# Mutations in a minibinder against archaeal ribonuclease P protein component 1

Target, ribonuclease P protein component 1 from Archaea: MDLMWRCDDMNIYNSNWLGGNLKVISSADNTLVGRQGLVIDETKKTIMMSENGNQVVLGKASIKFTIDDSDVVIDGALVGQRPENRTHRKYRMA

Starting binder: SDDDDIDDDDDDEDDGGSSPMKRRLRRKLKYLKRLYKRLKKSGKDKRRARRIKRVIKVIRRIIRN

Co-folded model of the target and the binder:
């Protein structure tokens, strides 16, 4: 029953954030807190977002953030994988 | 209408010496255009297609600036 419901929270961790609105909730760099933009790229260690036409590169390990104003705050330190590994969890089946 | 914007052949220009970021974004743009066309054809994932289209537009602006 809650296979996909629990995965809704894990779904945001596993989903492709591309095209989502990222908002920085906390950061080791105080100047980043509260900034937001459209996710346009992701690497193993970083996320790139477009903020009012400016490209901002965020280190995953140093931020906590939301996508599309979700209630789930994503801990960037837990998602330091390449996007294809993170979104393609190898659920060979479970 | 939206398809017309995506089908502009304004990808890879000879920016020889362009930054690694722009080269990465150009490769991503080609992938996203193919993904968007596939999502539009299936018609079953309109929300994701809209997100991908938005990203495509933003990346195109970055590359051209």

All structures and binding effects described here are computed, and none is measured.

## 1. Mutant p.Val55Lys

When p.Val55Lys is introduced, the predicted complex is far weaker than that of the starting binder, which remains the working design. Val55, in the binder's second helix, rests against target Leu18 and Ile40. With lysine, no reliable binding arrangement emerges, plausibly because a long, charged side chain is costly to bury between hydrophobic residues.

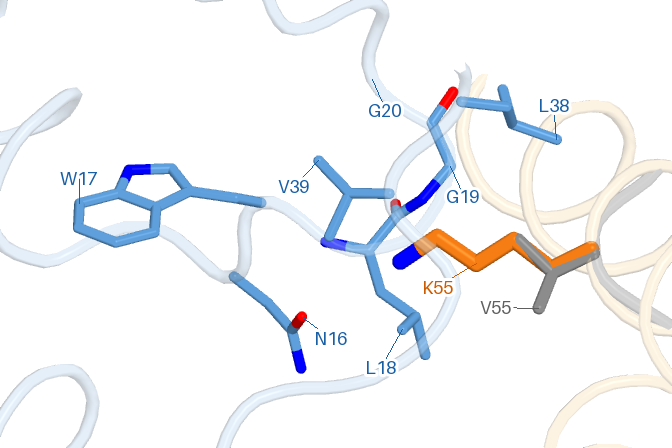
Mutation p.Val55Lys, overlaid on the earlier pose near target Leu18, Gly19 and Leu38, with the old side chain gray, the new one orange and target residues blue. Only one of the repeated predictions is pictured each time, with dashes for its possible hydrogen bonds; the text counts only contacts that most of the models share.

## 2. Mutant p.Val55Thr

Versus the working design, p.Val55Thr is predicted to be the weaker binder. Threonine keeps target Ile40 but trades Leu18 for Gly19, while binder Ile59 settles against Ile40. Since threonine is about the size of valine, the loss suggests that a hydroxyl suits this nonpolar site less well than a methyl group.

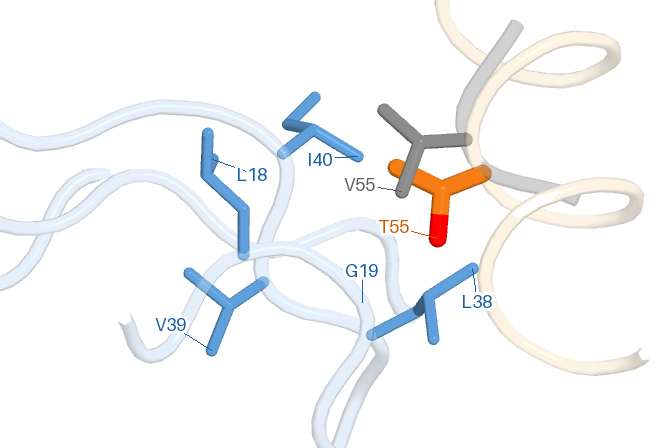
Mutation p.Val55Thr with target Leu18, Gly19 and Ile40.

## 3. Mutant p.Met21Phe, p.Arg48Thr, p.Val55Trp

The binder with p.Met21Phe, p.Arg48Thr and p.Val55Trp is predicted to underperform the working design by a wide margin. Originally, first-helix Met21 lies against target Met48, and second-helix Arg48 grazes target Asn16. The mutant has no dependable pose. Tryptophan may be too large for valine's place beside target Leu18 and Ile40, but the three effects cannot be separated.

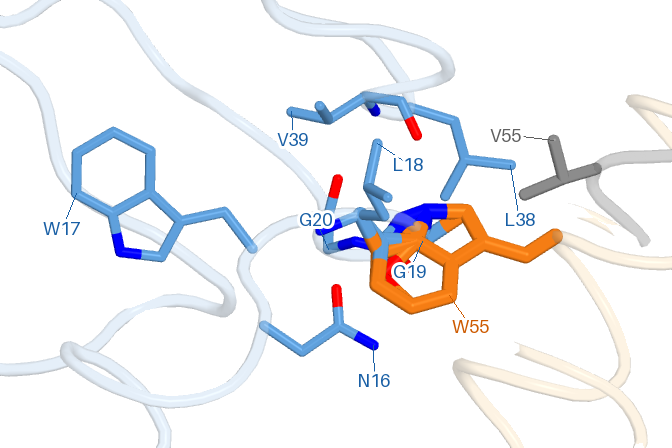
Mutation p.Val55Trp with target Trp17, Leu18, Gly19 and Leu38.

## 4. Mutant p.Arg24Tyr, p.Arg48Tyr, p.Ile59Asn

For p.Arg24Tyr with p.Arg48Tyr and p.Ile59Asn, the computed affinity declines. First-helix Arg24 forms a salt bridge with target Asp41 and a hydrogen bond to the Glu42 backbone, whereas tyrosine packs against Asp41 and hydrogen bonds to it without a charge. Binder Leu25 and Lys28 also lose their packing on Asp41.

In the second helix, Tyr48 packs and hydrogen bonds with target Asn16, and Asn59, like the isoleucine before it, only brushes target Ile40. The losses around Asp41 may outweigh the gain at Asn16.

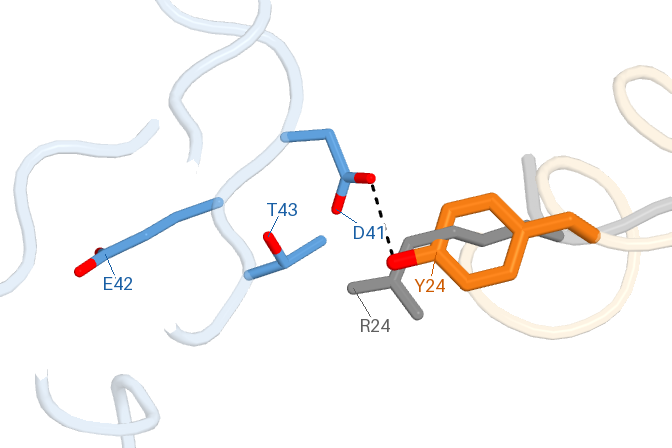
Mutation p.Arg24Tyr with target Asp41, Glu42 and Thr43.

## 5. Mutant p.Arg51Asn

With p.Arg51Asn, the complex is expected to form less readily. Second-helix Arg51 lies over target Gly19 and forms a salt bridge with target Asp68. Asparagine keeps the Gly19 contact, but the bridge disappears and the binder shifts. Arginine's reach to polar partners probably helps to position the helix.

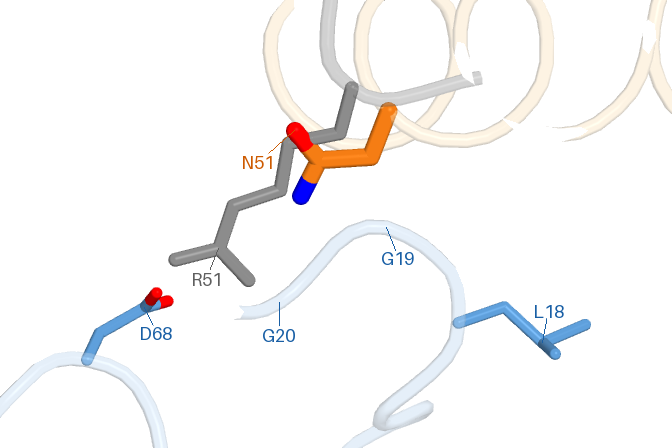
Mutation p.Arg51Asn with target Gly19 and Asp68.

## 6. Mutant p.Lys28Ser

Mutation p.Lys28Ser leaves predicted affinity about level, and the working design is unchanged. First-helix Lys28 packs against target Asp41 and pairs with its charge, while serine hardly reaches it. This salt bridge appears dispensable, perhaps because binder Arg24 already pairs with the same carboxylate.

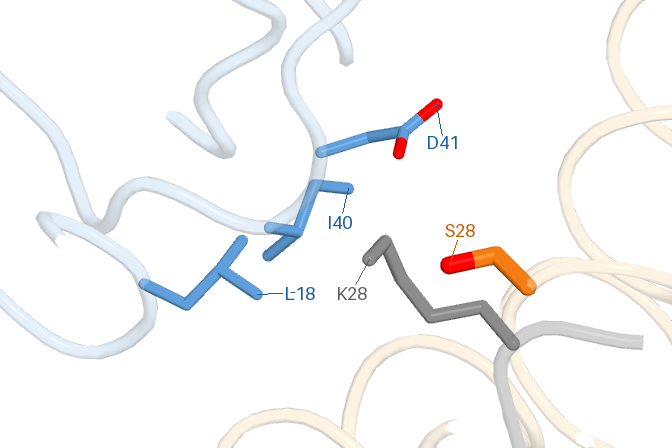
Mutation p.Lys28Ser with target Leu18, Ile40 and Asp41.

## 7. Mutant p.Arg24Trp

When p.Arg24Trp is introduced, the modelled complex is weaker. Tryptophan lies against target Asp41 and Met48, but gives up arginine's salt bridge to Asp41 and its hydrogen bond to the Glu42 backbone. Binder Leu25 also leaves Asp41. Aromatic packing seems a poor substitute for the charge pair at this position.

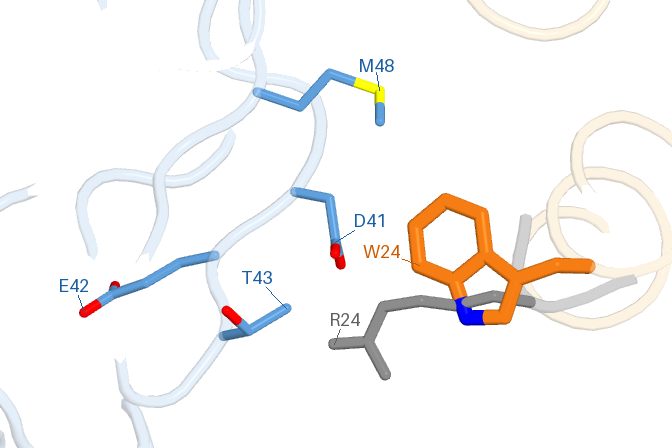
Mutation p.Arg24Trp with target Asp41, Glu42 and Met48.

## 8. Mutant p.Lys28Ile, p.Leu32Asn, p.Arg48Met

Versus the working design, the mutant with p.Lys28Ile, p.Leu32Asn and p.Arg48Met is predicted to be the stronger binder, and all three mutations are carried forward. Ile28 gives up the salt bridge but packs against both Asp41 and Met48 of the target. Farther along the first helix, Asn32 grazes target Leu18, as leucine does, and also Ile40. Binder Met48 turns a glancing contact with target Asn16 into packing.

Binder Arg51 now hydrogen bonds to the backbone of target Trp17 and Leu18, and binder Ile59 meets target Ile40. Binder Leu25, Val55 and Val58 lose their packing on target Asp41, Leu18 and Ile40, respectively. The new contacts plausibly outweigh these losses, although no single mutation can be credited.

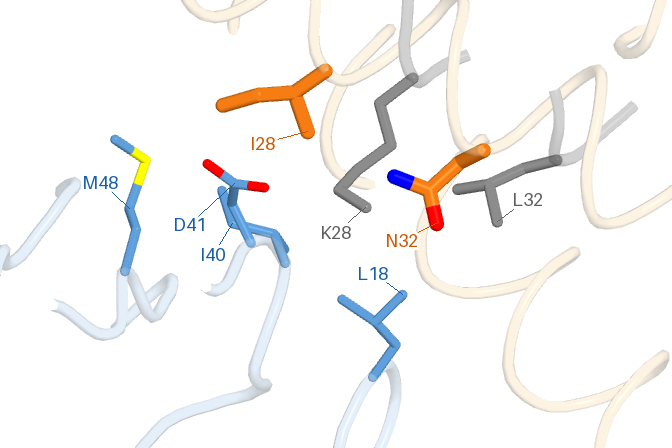
Mutations p.Lys28Ile and p.Leu32Asn with target Leu18, Ile40, Asp41 and Met48.

## 9. Mutant p.Ile52Met

The binder with p.Ile52Met is predicted to fall far short of the new working design. Second-helix Ile52 packs against target Leu18, as does methionine, and binder Met48 gains a contact there too. The contacts do not explain the loss, though isoleucine's rigid, branched shape may fit better than a flexible chain.

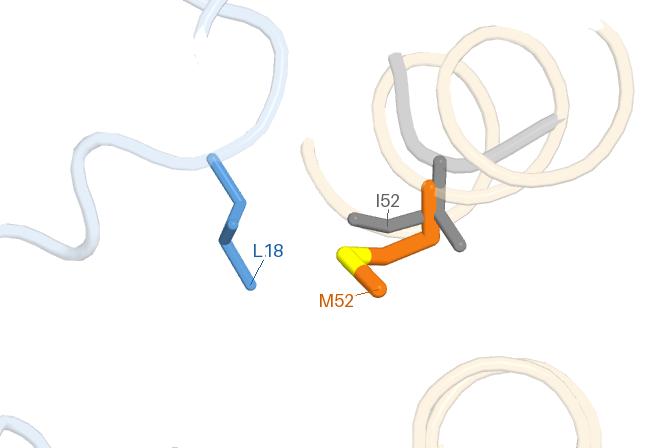
Mutation p.Ile52Met with target Leu18.

## 10. Mutant p.Ser1Asp, p.Ile28Lys, p.Val55Leu

For p.Ser1Asp with p.Ile28Lys and p.Val55Leu, the computed affinity declines sharply. Neither residue at the binder's N terminus holds a lasting target contact. Lys28 restores its salt bridge to target Asp41 but loses target Met48, and binder Arg24 gains packing on Asp41.

Leu55 extends from target Ile40 to Leu18 and Gly19, while binder Met48, Ile52 and Ile59 lose their packing on target Asn16, Leu18 and Ile40, respectively. The larger leucine may hold its neighbours off the surface, but its effect is not isolated.

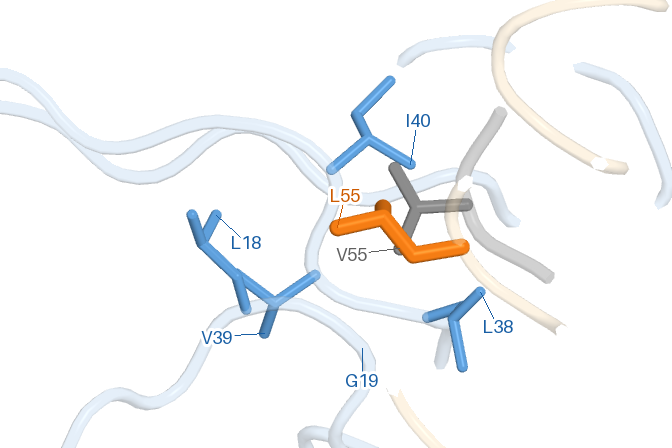
Mutation p.Val55Leu with target Leu18, Gly19 and Ile40.

## 11. Mutant p.Leu35Arg, p.Lys40Arg, p.Lys44Arg

With p.Leu35Arg, p.Lys40Arg and p.Lys44Arg, the complex is expected to form less readily. First-helix position 35 only skims target Asn16 and Leu18 with either side chain. Binder positions 40, in that helix, and 44, in the following loop, make no lasting target contact before or after. Binder Val55 regains target Leu18, so the contacts leave the decline unexplained.

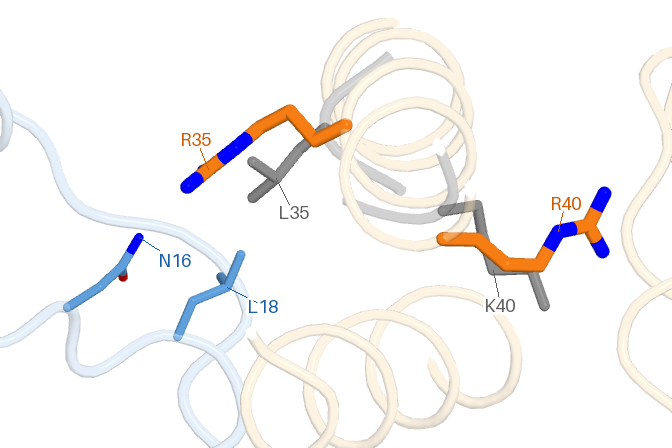
Mutations p.Leu35Arg and p.Lys40Arg with target Asn16 and Leu18.

## 12. Mutant p.Arg24Lys, p.Arg51Gln, p.Arg54Lys

Mutations p.Arg24Lys, p.Arg51Gln and p.Arg54Lys together bring predicted affinity down. Lys24 keeps arginine's packing on target Met48 but not its salt bridge to Asp41. Gln51 stays on target Gly19 and bonds to its backbone, replacing arginine's hydrogen bonds to the backbone of Asn16, Trp17 and Leu18. Second-helix Lys54 also bonds to the Gly19 backbone and loses target Leu38. Arginine's length and broad guanidinium group probably matter at one or more of these sites.

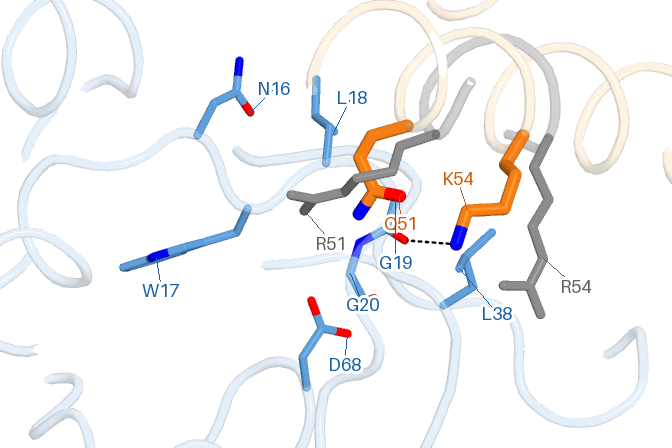
Mutations p.Arg51Gln and p.Arg54Lys with target Asn16, Trp17, Leu18, Gly19 and Leu38.

## 13. Mutant p.Ile28His

When p.Ile28His is introduced, the modelled complex is much weaker. Histidine packs against target Leu18 and Asp41 and hydrogen bonds to Asp41 and the Ile40 backbone, but loses isoleucine's contact with target Met48. Binder Val55 gains target Leu18, and Val58 replaces Ile59 on target Ile40. The new bonds may not repay the cost of enclosing a polar ring and losing hydrophobic packing.

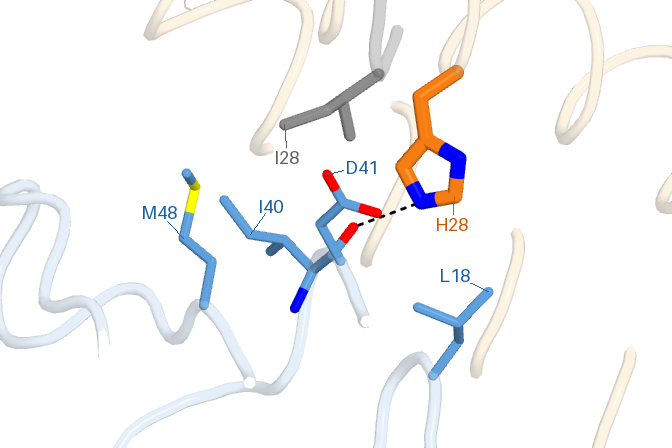
Mutation p.Ile28His with target Leu18, Ile40, Asp41 and Met48.

## 14. Mutant p.Arg51Tyr, p.Val55Tyr, p.Val58Trp

Versus the working design, the mutant with p.Arg51Tyr, p.Val55Tyr and p.Val58Trp is predicted to be by far the weaker binder. Arg51 bonds to the backbone of the target's Asn16–Leu18 loop, while Val55 and Val58 sit against target Ile40 and Leu38, respectively. With aromatic rings on these successive turns of the second helix, no convincing pose is found. Their combined bulk probably keeps the helix from seating.

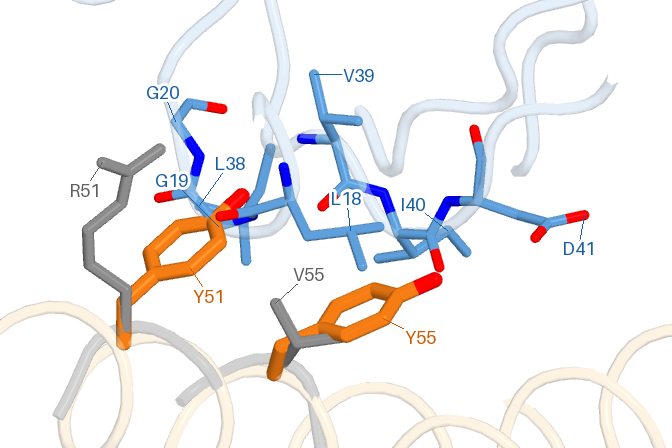
Mutations p.Arg51Tyr and p.Val55Tyr, overlaid on the earlier pose near target Leu18, Gly19, Leu38 and Ile40.

## 15. Mutant p.Ile52Glu

The binder with p.Ile52Glu is predicted to underperform the working design greatly. Isoleucine's packing on target Leu18 dwindles to a slight touch with glutamate, whose carboxylate is a poor partner for leucine. Because hydrophobic methionine also fares badly, shape probably matters here as well as polarity.

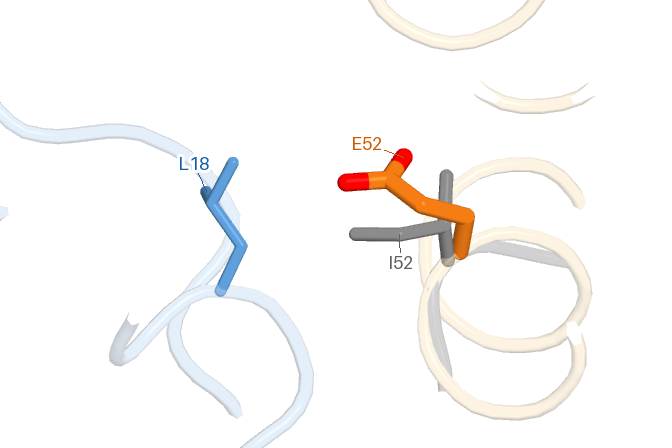
Mutation p.Ile52Glu with target Leu18.

## 16. Mutant p.Ile62Asp

For p.Ile62Asp, the computed affinity improves, and the mutation joins the working design. Ile62, near the end of the second helix, makes only glancing contact with target Ser50, Gly53 and Gln55. Aspartate hydrogen bonds to Ser50 and Gln55 and packs against Gly53. A short hydrogen-bond acceptor appears to suit this polar patch better than a hydrocarbon side chain.

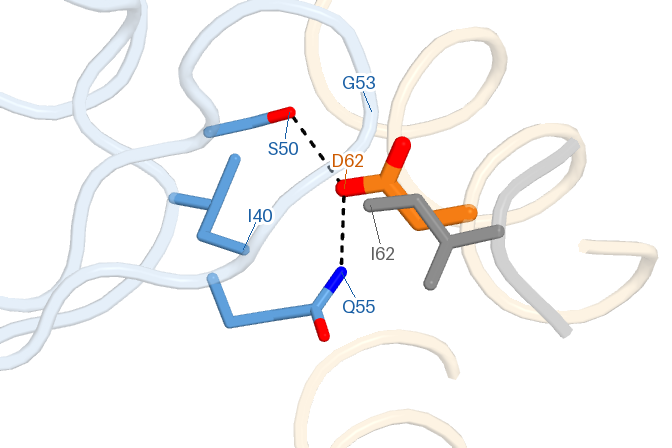
Mutation p.Ile62Asp with target Ser50, Gly53 and Gln55.

## 17. Mutant p.Leu25Phe, p.Leu35His, p.Ile59Arg

With p.Leu25Phe, p.Leu35His and p.Ile59Arg, the complex is expected to form far less readily. In the working design, Leu25 rests on target Gln55, Leu35 skims target Asn16 and Leu18, and Ile59 packs against target Ile40. The mutant cannot be placed reliably. A charge against Ile40 or extra bulk beside Gln55 could be responsible, but neither is tested alone.

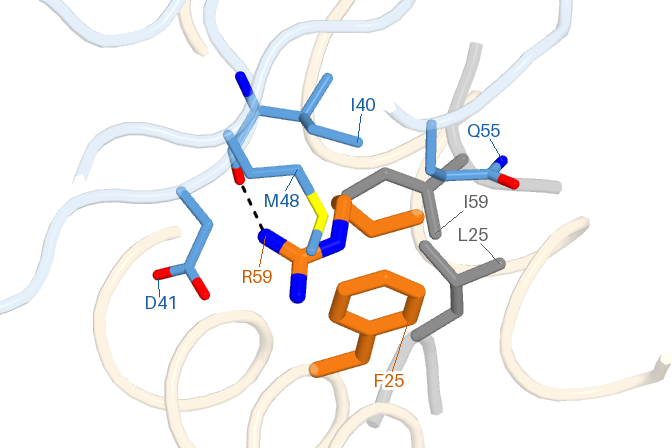
Mutations p.Leu25Phe and p.Ile59Arg with target Ile40, Asp41, Met48 and Gln55.

## 18. Mutant p.Ile28His with Asp62 present

Mutation p.Ile28His, now in the Asp62 background, sends predicted affinity steeply down. Histidine packs and hydrogen bonds with target Asp41 but again loses target Met48, while binder Asp62 gains packing on target Gln55. The repeated result supports the inference that nonpolar packing here is worth more than a hydrogen bond to Asp41.

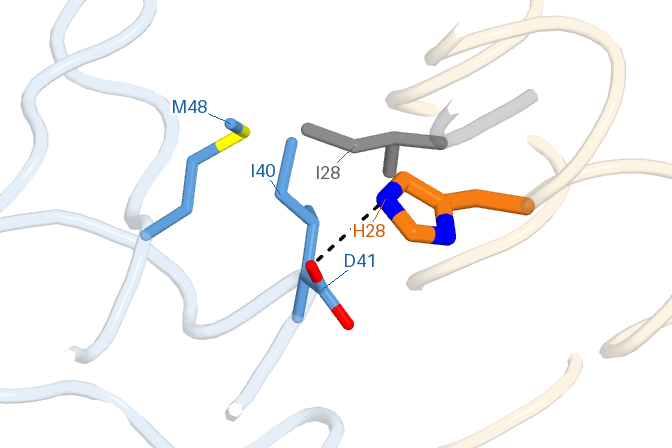
Mutation p.Ile28His with target Ile40, Asp41 and Met48.

## 19. Mutant p.Arg51Thr

When p.Arg51Thr is introduced, the modelled complex is weaker. Threonine stays against target Gly19 but lacks arginine's hydrogen bond to the Leu18 backbone, and binder Arg54 loses its packing on target Leu38. As with asparagine, covering Gly19 seems insufficient without arginine's longer polar reach.

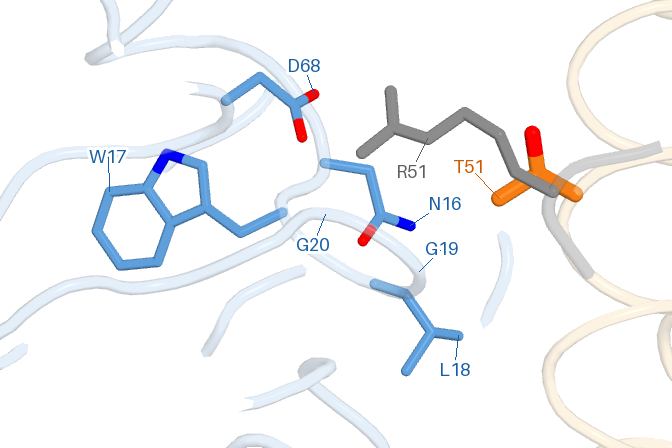
Mutation p.Arg51Thr with target Leu18, Gly19 and Asp68.

## Final design and target preferences

The best design is mutant 16, which carries p.Lys28Ile, p.Leu32Asn, p.Arg48Met and p.Ile62Asp. It is predicted to bind far better than the starting binder, and its interface is modelled with confidence.

Final binder: SDDDDIDDDDDDEDDGGSSPMKRRLRRILKYNKRLYKRLKKSGKDKRMARRIKRVIKVIRRDIRN

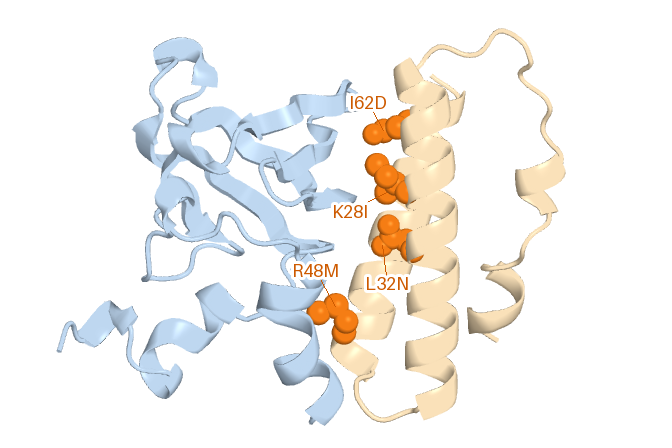
The final complex, with the target pale blue, the binder pale orange and the side chains that differ from the start as orange spheres.

The predictions favor branched, nonpolar side chains in the middle of the interface: binder Ile52 on target Leu18, Val55 and Ile59 on target Ile40, and Val58 on target Leu38. Binder Ile28 and Met21 cover target Met48, Leu25 meets target Gln55, and binder Met48 meets target Asn16. Positions 52 and 55 have the most direct support, since even the conservative mutations p.Ile52Met and p.Val55Thr lower predicted affinity. Positions 21, 25, 32, 48, 54, 58 and 59 change only in combinations, so their preferences are less certain.

Around this core, the predictions favor polar side chains that reach specific partners. Binder Arg24 pairs with target Asp41, Arg51 bonds to the target Leu18 backbone, and Asp62 bonds to target Ser50 and Gln55, while Arg54 packs against target Leu38. They disfavor charged, polar or bulkier residues at binder position 55, methionine or glutamate at 52, histidine at 28, and every tested replacement of Arg24 or Arg51.